Researcher: The target is the cellobiose-specific IIA component of a PTS system from Eubacteriales: MEMNEMVIFGIISNAGNARGFAYEAIEAAEKSEFEKADALLKEGHEAIGEAHKFQTEMIHAEAQGNHIEFNIILVHAQDHLMTAMSELNMAEKFIKLYRKMEEKCGGSK

The starting binder is a nanobody, numbered sequentially along its chain: QVQLVESGGGLVQPGGSLRLSCAASGFISSFARIGWYRQAPGKQRELVARFTSRSTTEYADSVKGRFTISGDNAKNTVYLQMNSLKPEDTAVYYCNASRYDPDYPPIRLEYWGQGTQVTVSS

Co-folded model of the target and the binder:
């Protein structure tokens, strides 16, 4: 199995998708489209789940004695994953803020 | 670089079936969205069916119950099973995939195939 390339690409691409969904969710909340924002957050978390599956495959291969070569690109992929998780958490906070503003400002759309 | 190649189009009688295939040059599990659009002569391109990230599929109302999208990760291929075809389904069918640029996350990267003709007539 060509583990390093598959894992790195899988992590980076899915972390990027999670971040993209997070930004879309914030934009939806800005427009008071809260059901859409919630659905986009869910897609973001699902993309994180995909990235973790590639990470789990790496851990499994190492446990079976298939040495995974550590390199800068793999570390960079972890940075993408951590950033995506952080931005999804912040997107949840922004959506809560917009929802609270909608409640207090009476739907001035 | 992503390449999407459709196949399976053709001429079929009303009520018939066709199965379209979209072979991707990359991992289909890397896309945020992948699916099918169609364009009839003189009309705008419209969504037919697509996967969102993992578990959700979206169908145009006009094809619900007749068309089914499916995927094979091992073959990097997405399929559109089209049953109970009608003359109104005549169009060029395009495979479409997108993901977010991991370096510039608000930017979407979108890819289109060349299309495959589906014609439904007596």
């Amino acid at each position: 199995m060509e583990m390093n390339e598959m894992v790195i690409f899988g992590i980076i691409s899915n972390a990027g998708n999670a971040r993209g969904f997070a930004y879309e969710a914030i934009e939806a909340a800005e427009k008071s489209e809260f059901e859409k924002a919630d659905a986009l957050l869910k897609e973001g978390h699902e993309a994180i789940g995909e990235a973790h599956k590639f990470q789990t495959e790496m851990i499994h291969a190492e446990a079976q004695g298939n040495h995974i070569e550590f390199n800068i690109i793999l570390v960079h992929a972890q940075d993408h994953l951590m950033t995506a998780m952080s931005e999804l958490n912040m997107a949840e906070k922004f959506i809560k803020l917009y929802r609270k503003m909608e409640e207090k400002c009476g739907g001035s759309k | 670089q992503v390449q999407l190649v459709e196949s399976g189009g053709g001429l079929v009688q009303p009520g018939g079936s066709l199965r379209l295939s979209c072979a991707a040059s990359g991992f289909i599990s890397s896309f945020a969205r992948i699916g099918w659009y169609r364009q009839a002569p003189g009309k705008q391109r419209e969504l037919v069916a697509r996967f969102t990230s993992r578990s959700t599929t979206e169908y145009a109302d006009s094809v619900k119950g007749r068309f089914t999208i499916s995927g094979d990760n091992a073959k990097n291929t997405v399929y559109l099973q089209m049953n109970s075809l009608k003359p109104e389904d005549t169009a060029v069918y395009y495979c479409n995939a997108s993901r977010y640029d991991p370096d510039y996350p608000p930017i979407r990267l979108e890819y289109w195939g060349q299309g495959t003709q589906v014609t439904v007539s007596s």

How does it sit?

Modeller: All structures and binding effects here are computed, not measured. The nanobody lies across the target's helices. CDR1 reaches from target Met6 to Phe21 and Glu43, CDR2 faces Glu43, Glu46 and Glu50, and CDR3 covers Ile12 to Glu24.

Researcher: Take the binder's alanine 32 to tyrosine and proline 105 to phenylalanine. The alanine touches target Asn17 and Phe21, the proline Arg19 and Tyr23.

Modeller: Predicted binding is unchanged, so the baseline stays. Tyr32 finds no new partners and Phe105 has no steady contact, so the added bulk seems to buy nothing.

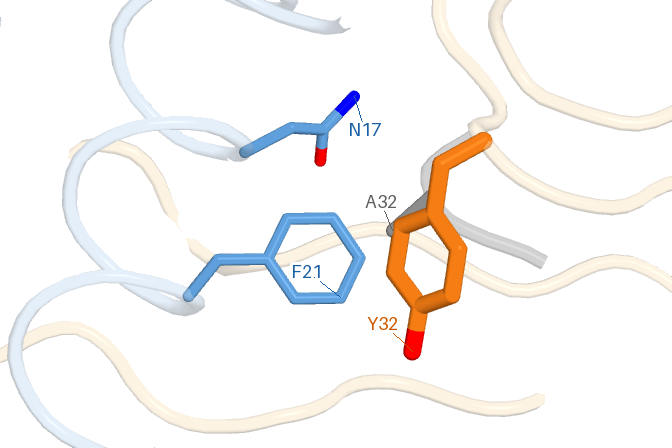
Alanine 32 to tyrosine beside target Asn17 and Phe21, with the old side chain gray, the new one orange and target residues blue. Only one of the repeated predictions is pictured each time, with dashes for its possible hydrogen bonds; the description keeps to bonds found in a majority of the models.

Researcher: What about serine 29 to arginine and aspartate 103 to glutamate? The serine grazes target Asn14 and Phe54, the aspartate His80.

Modeller: Computed binding goes up, and this becomes the baseline. Arg29 forms salt bridges with target Glu50 and Glu57, lies against Phe54 and makes a backbone hydrogen bond to Asn14. Glu103 only brushes the target's histidines, so a long cation reaching an acidic patch is the likelier cause.

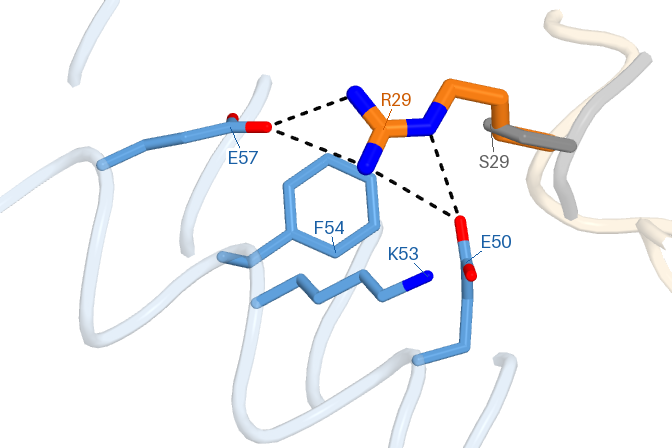
Serine 29 to arginine, with target Glu50, Lys53, Phe54 and Glu57.

Researcher: In CDR3, tyrosine 100 to leucine and proline 106 to phenylalanine? The tyrosine covers target Asn17, Gly20, Phe21 and Glu24, hydrogen bonding to Asn17 and Glu24. The proline touches Tyr23.

Modeller: Predicted binding is reduced, and neither edit stays. Leu100 gives up target Phe21 and Glu24, while Phe106 merely keeps Tyr23. The shorter reach at 100 may contribute, but neither edit is isolated.

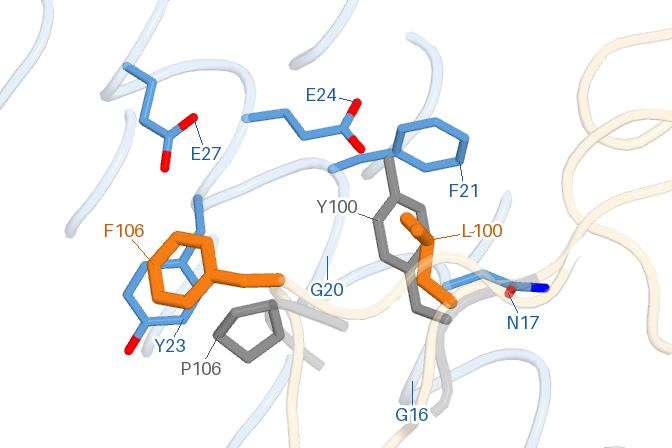
Tyrosine 100 to leucine and proline 106 to phenylalanine, with target Asn17, Phe21, Tyr23 and Glu24.

Researcher: And serine 30 to tyrosine with proline 106 to asparagine? The serine touches target Phe9, and its backbone bonds to Asn17.

Modeller: This variant is expected to be a stronger binder and becomes the baseline. Tyr30 adds target Gly10 and Ser13 and a hydrogen bond to Met6's backbone, while Asn106 lets go of Tyr23. A ring suits the flat surface at a helical glycine, but the gain belongs to the pair.

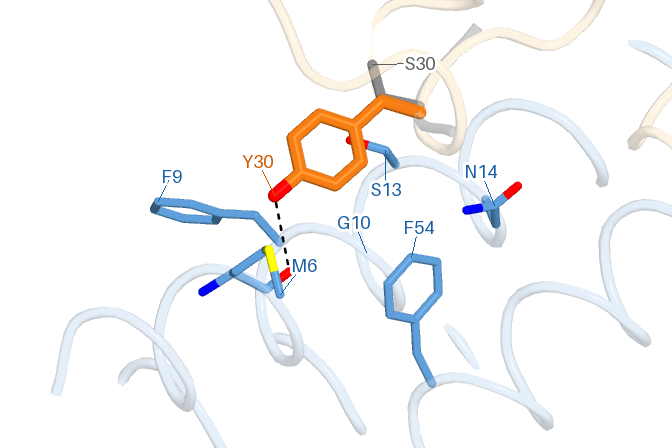
Serine 30 to tyrosine, with target Met6, Phe9, Gly10 and Ser13.

Researcher: Next come phenylalanine 27 to leucine, arginine 33 to leucine, serine 53 to tryptophan and proline 102 to isoleucine. In order, they touch target Met6 and Phe54; Phe21 and Glu43; Glu46; and Ile12 and Arg19.

Modeller: That is a predicted loss, so the baseline holds. Leu27 keeps its partners and Ile102 adds target Phe9 and His80. However, Leu33 loses Phe21 and the Glu43 salt bridge, and Trp53 hardly meets the target. Hydrophobic groups probably suit that acidic stretch poorly.

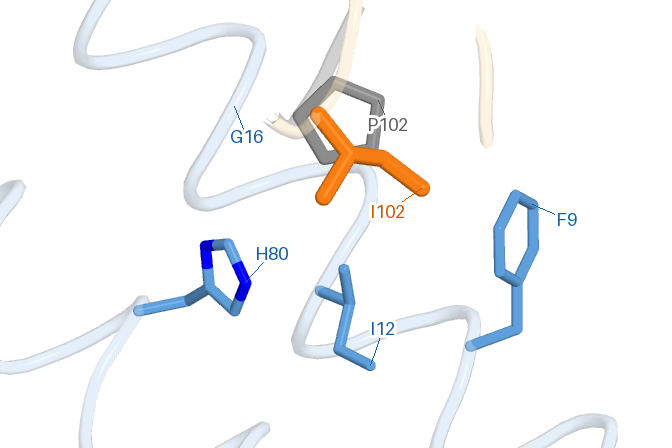
Proline 102 to isoleucine, with target Phe9, Ile12 and His80.

Researcher: How about arginine 54 to glycine, threonine 56 to arginine, threonine 57 to alanine and tyrosine 104 to glycine? In this baseline only Thr56 has a steady contact, a hydrogen bond to target Glu46.

Modeller: Together they are predicted to improve binding, and all carry forward. Arg56 forms a salt bridge with target Glu46 and lies against Lys42 despite the like charge. The other new residues make little or no contact. The bridge plausibly helps, though trimming idle side chains may too.

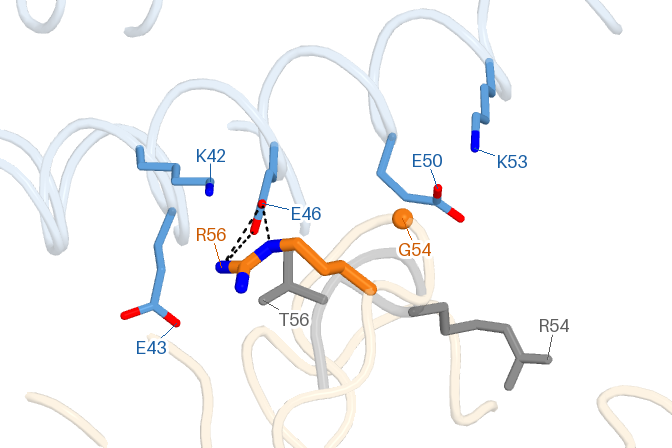
Threonine 56 to arginine and arginine 54 to glycine, with target Lys42, Glu46, Glu50 and Lys53.

Researcher: Tyrosine 100 to lysine and proline 102 to leucine? The tyrosine still spans target Asn17 to Glu24, and the proline touches Ile12.

Modeller: Computed binding goes down, and both are dropped. Lys100 gains a salt bridge to target Glu24 but loses Phe21, and Leu102 adds Phe9 and Ser13. Binder Glu103 loses hydrogen bonds it makes to His76 and His80 in the baseline, so the loop may shift unfavorably.

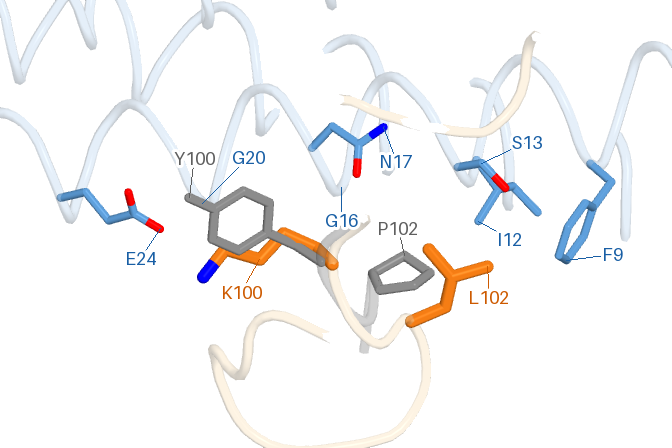
Tyrosine 100 to lysine and proline 102 to leucine, with target Phe9, Ile12, Asn17 and Glu24.

Researcher: Consider alanine 32 to aspartate and arginine 56 to tyrosine. The alanine sits against target Asn17 and Phe21, the arginine against Lys42 and Glu46.

Modeller: The predicted loss is large, and the baseline stays. Tyr56 has no steady partner, and binder Thr52 and Ser53 also lose target Glu46. Asp32 keeps its neighbors but puts a charge against an aromatic ring. Either edit could be costly.

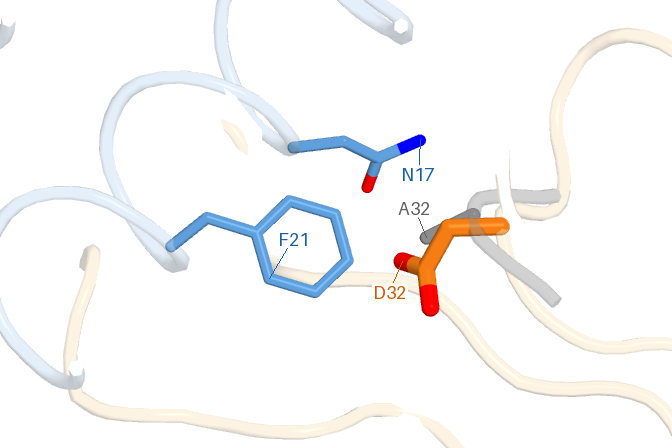
Alanine 32 to aspartate, with target Asn17 and Phe21.

Researcher: What of tyrosine 30 to serine and asparagine 106 to threonine? The tyrosine spans target Met6 to Asn17, and the asparagine now touches Tyr23.

Modeller: Predicted binding is about the same, so neither is kept. Thr106 leaves target Tyr23, and Ser30 retains only Phe9 and the Asn17 backbone bond. Binder Phe27 picks up Phe9, perhaps compensating. The tyrosine looks dispensable here.

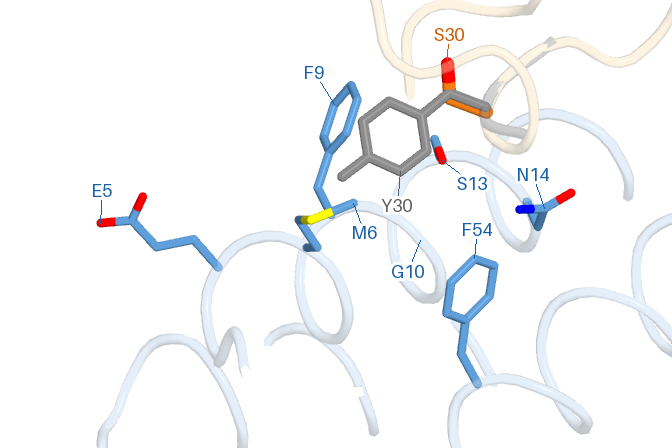
Tyrosine 30 to serine, with target Met6, Phe9, Gly10 and Ser13.

Researcher: Tyrosine 100 to asparagine and asparagine 106 to methionine? The old residues hold the target's Asn17 to Glu24 stretch and Tyr23, respectively.

Modeller: Computed binding holds level, and so does the baseline. Asn100 keeps only target Asn17, including the backbone bond. Met106 touches Arg19 and Tyr23, and binder Arg108 gains Phe21, which may offset the missing ring.

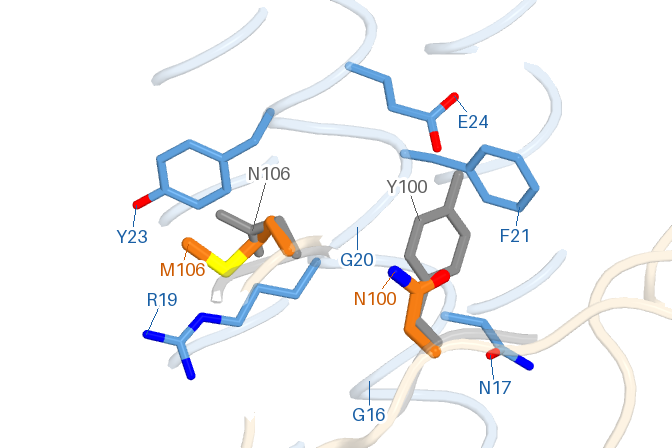
Tyrosine 100 to asparagine and asparagine 106 to methionine, with target Asn17, Arg19, Phe21 and Tyr23.

Researcher: Now proline 102 to threonine and glutamate 103 to threonine. The proline touches target Ile12, and the glutamate hydrogen bonds to His76 and His80.

Modeller: Predicted binding is unchanged, and neither is adopted. Thr102 keeps target Ile12, while Thr103 loses both histidines, suggesting those bonds add little.

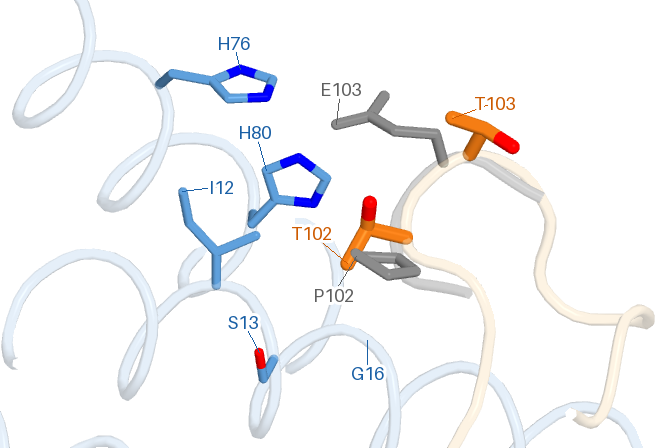
Proline 102 to threonine and glutamate 103 to threonine, with target Ile12, His76 and His80.

Researcher: And tyrosine 30 to serine with glutamate 103 to aspartate? That involves the same contacts around target Gly10 and the histidines.

Modeller: There is no predicted gain or loss, so the baseline remains. Ser30 again covers less as binder Phe27 picks up target Phe9, and the shorter Asp103 only skims His80. Both positions appear tolerant.

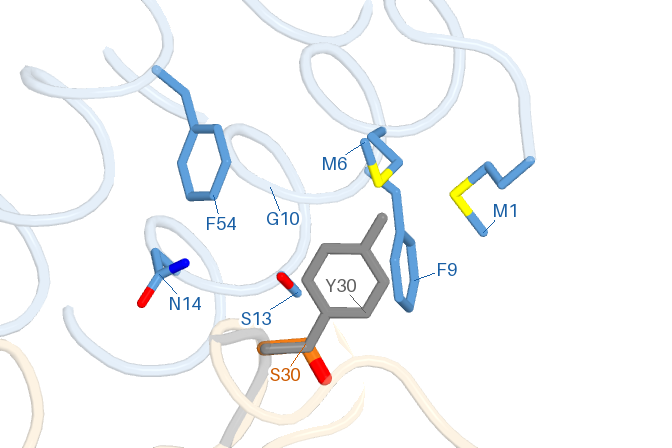
Tyrosine 30 to serine, with target Met6, Phe9, Gly10 and Ser13.

Researcher: Take phenylalanine 31 to threonine, glycine 54 to lysine, arginine 56 to lysine and glutamate 103 to threonine. Phe31 grazes target Asn17, Gly54 grazes Glu50 and Lys53, Arg56 pairs with Glu46, and Glu103 holds the histidines.

Modeller: This is expected to be a far weaker binder, and it is discarded. The prediction settles on no reliable binding position, so contacts cannot explain the loss. Thr103 is tolerated in another variant, which casts suspicion on the other edits.

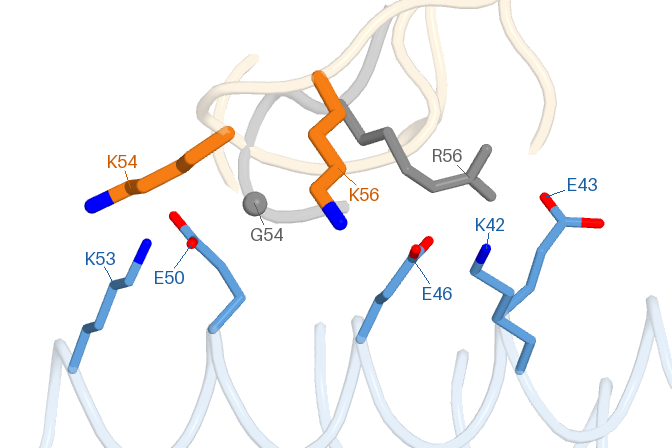
Arginine 56 to lysine and glycine 54 to lysine, laid onto the earlier design's pose, with target Lys42, Glu46, Glu50 and Lys53.

Researcher: Tyrosine 100 to arginine and arginine 108 to isoleucine? Both old side chains bond to target Glu24.

Modeller: Computed binding stays about level, and neither carries forward. Ile108 has no steady contact, but Arg100 forms a salt bridge to target Glu24 while covering Gly16, Asn17, Gly20 and Phe21. It seems to do both jobs.

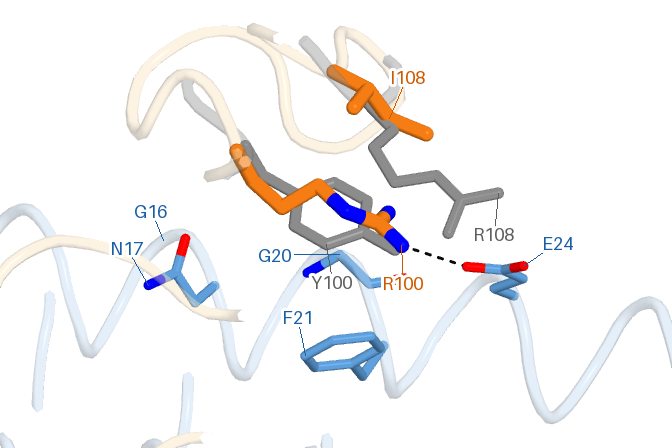
Tyrosine 100 to arginine and arginine 108 to isoleucine, with target Asn17, Gly20, Phe21 and Glu24.

Researcher: What about arginine 56 to lysine, at target Glu46, with tyrosine 100 to proline, at Asn17 through Glu24?

Modeller: Predicted binding is sharply reduced, so the baseline stands. Lys56 misses target Glu46 yet remains near positive Lys42. Pro100, which has no backbone NH, loses the Asn17 hydrogen bond as well as Glu24. Both losses plausibly matter.

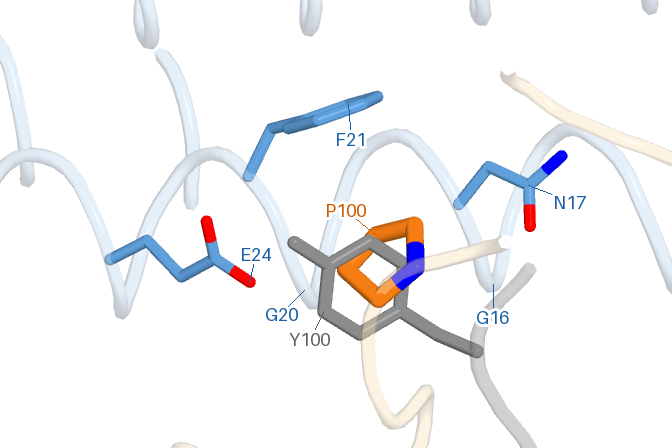
Tyrosine 100 to proline, with target Asn17, Gly20, Phe21 and Glu24.

Researcher: Then phenylalanine 27 to leucine, arginine 29 to asparagine, arginine 33 to methionine and arginine 56 to asparagine? The phenylalanine touches target Met6 and Phe54. The arginines pair with Glu50 and Glu57, Glu43, and Glu46, respectively.

Modeller: These are predicted to impair binding greatly, and none is kept. Leu27 loses its contacts and Asn29 barely reaches the target. Met33 retains only target Phe21, and Asn56 only a hydrogen bond to Glu46. Removing these salt bridges together is the likely cause.

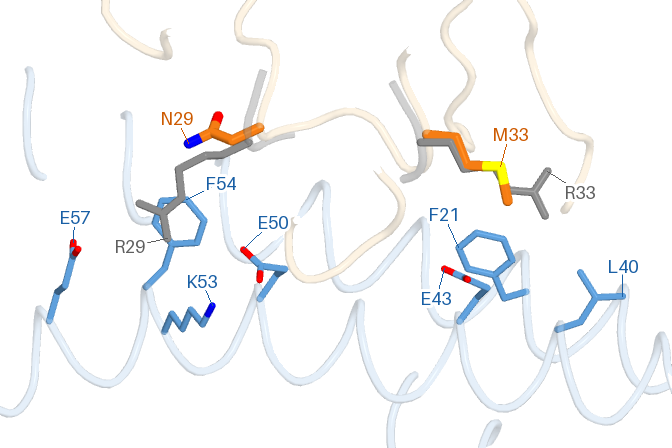
Arginine 29 to asparagine and arginine 33 to methionine, with target Phe21, Glu43, Glu50 and Glu57.

Researcher: Which design comes out best?

Modeller: The standing baseline, with Arg29, Tyr30, Gly54, Arg56, Ala57, Glu103, Gly104 and Asn106. Its interface is confidently modelled, and it is expected to bind far more strongly than the start: QVQLVESGGGLVQPGGSLRLSCAASGFIRYFARIGWYRQAPGKQRELVARFTSGSRAEYADSVKGRFTISGDNAKNTVYLQMNSLKPEDTAVYYCNASRYDPEGPNIRLEYWGQGTQVTVSS

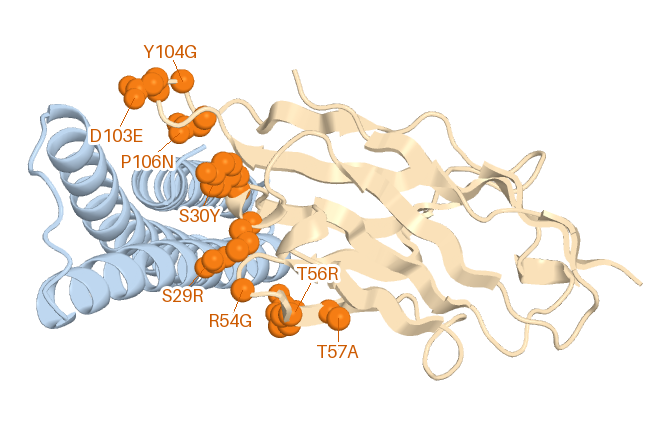
The final complex, target pale blue and binder pale orange, with side chains that differ from the start as orange spheres.

Researcher: So what does this target want?

Modeller: The predictions favor arginines along its acidic helix: binder 29 for target Glu50 and Glu57, 33 for Glu43, and 56 for Glu46. Every variant replacing one loses predicted binding, even with lysine at 56, though always alongside other edits.

At binder 100, they favor a backbone able to hydrogen bond to target Asn17. Tyrosine or arginine also covers Phe21 and reaches Glu24, while asparagine passes with methionine at 106. Phe27 and Ala32 supply nonpolar packing, and positions 30, 103 and 106 look forgiving.

They argue against proline at 100, probably against aspartate at 32, and against trading salt bridges for hydrophobic bulk.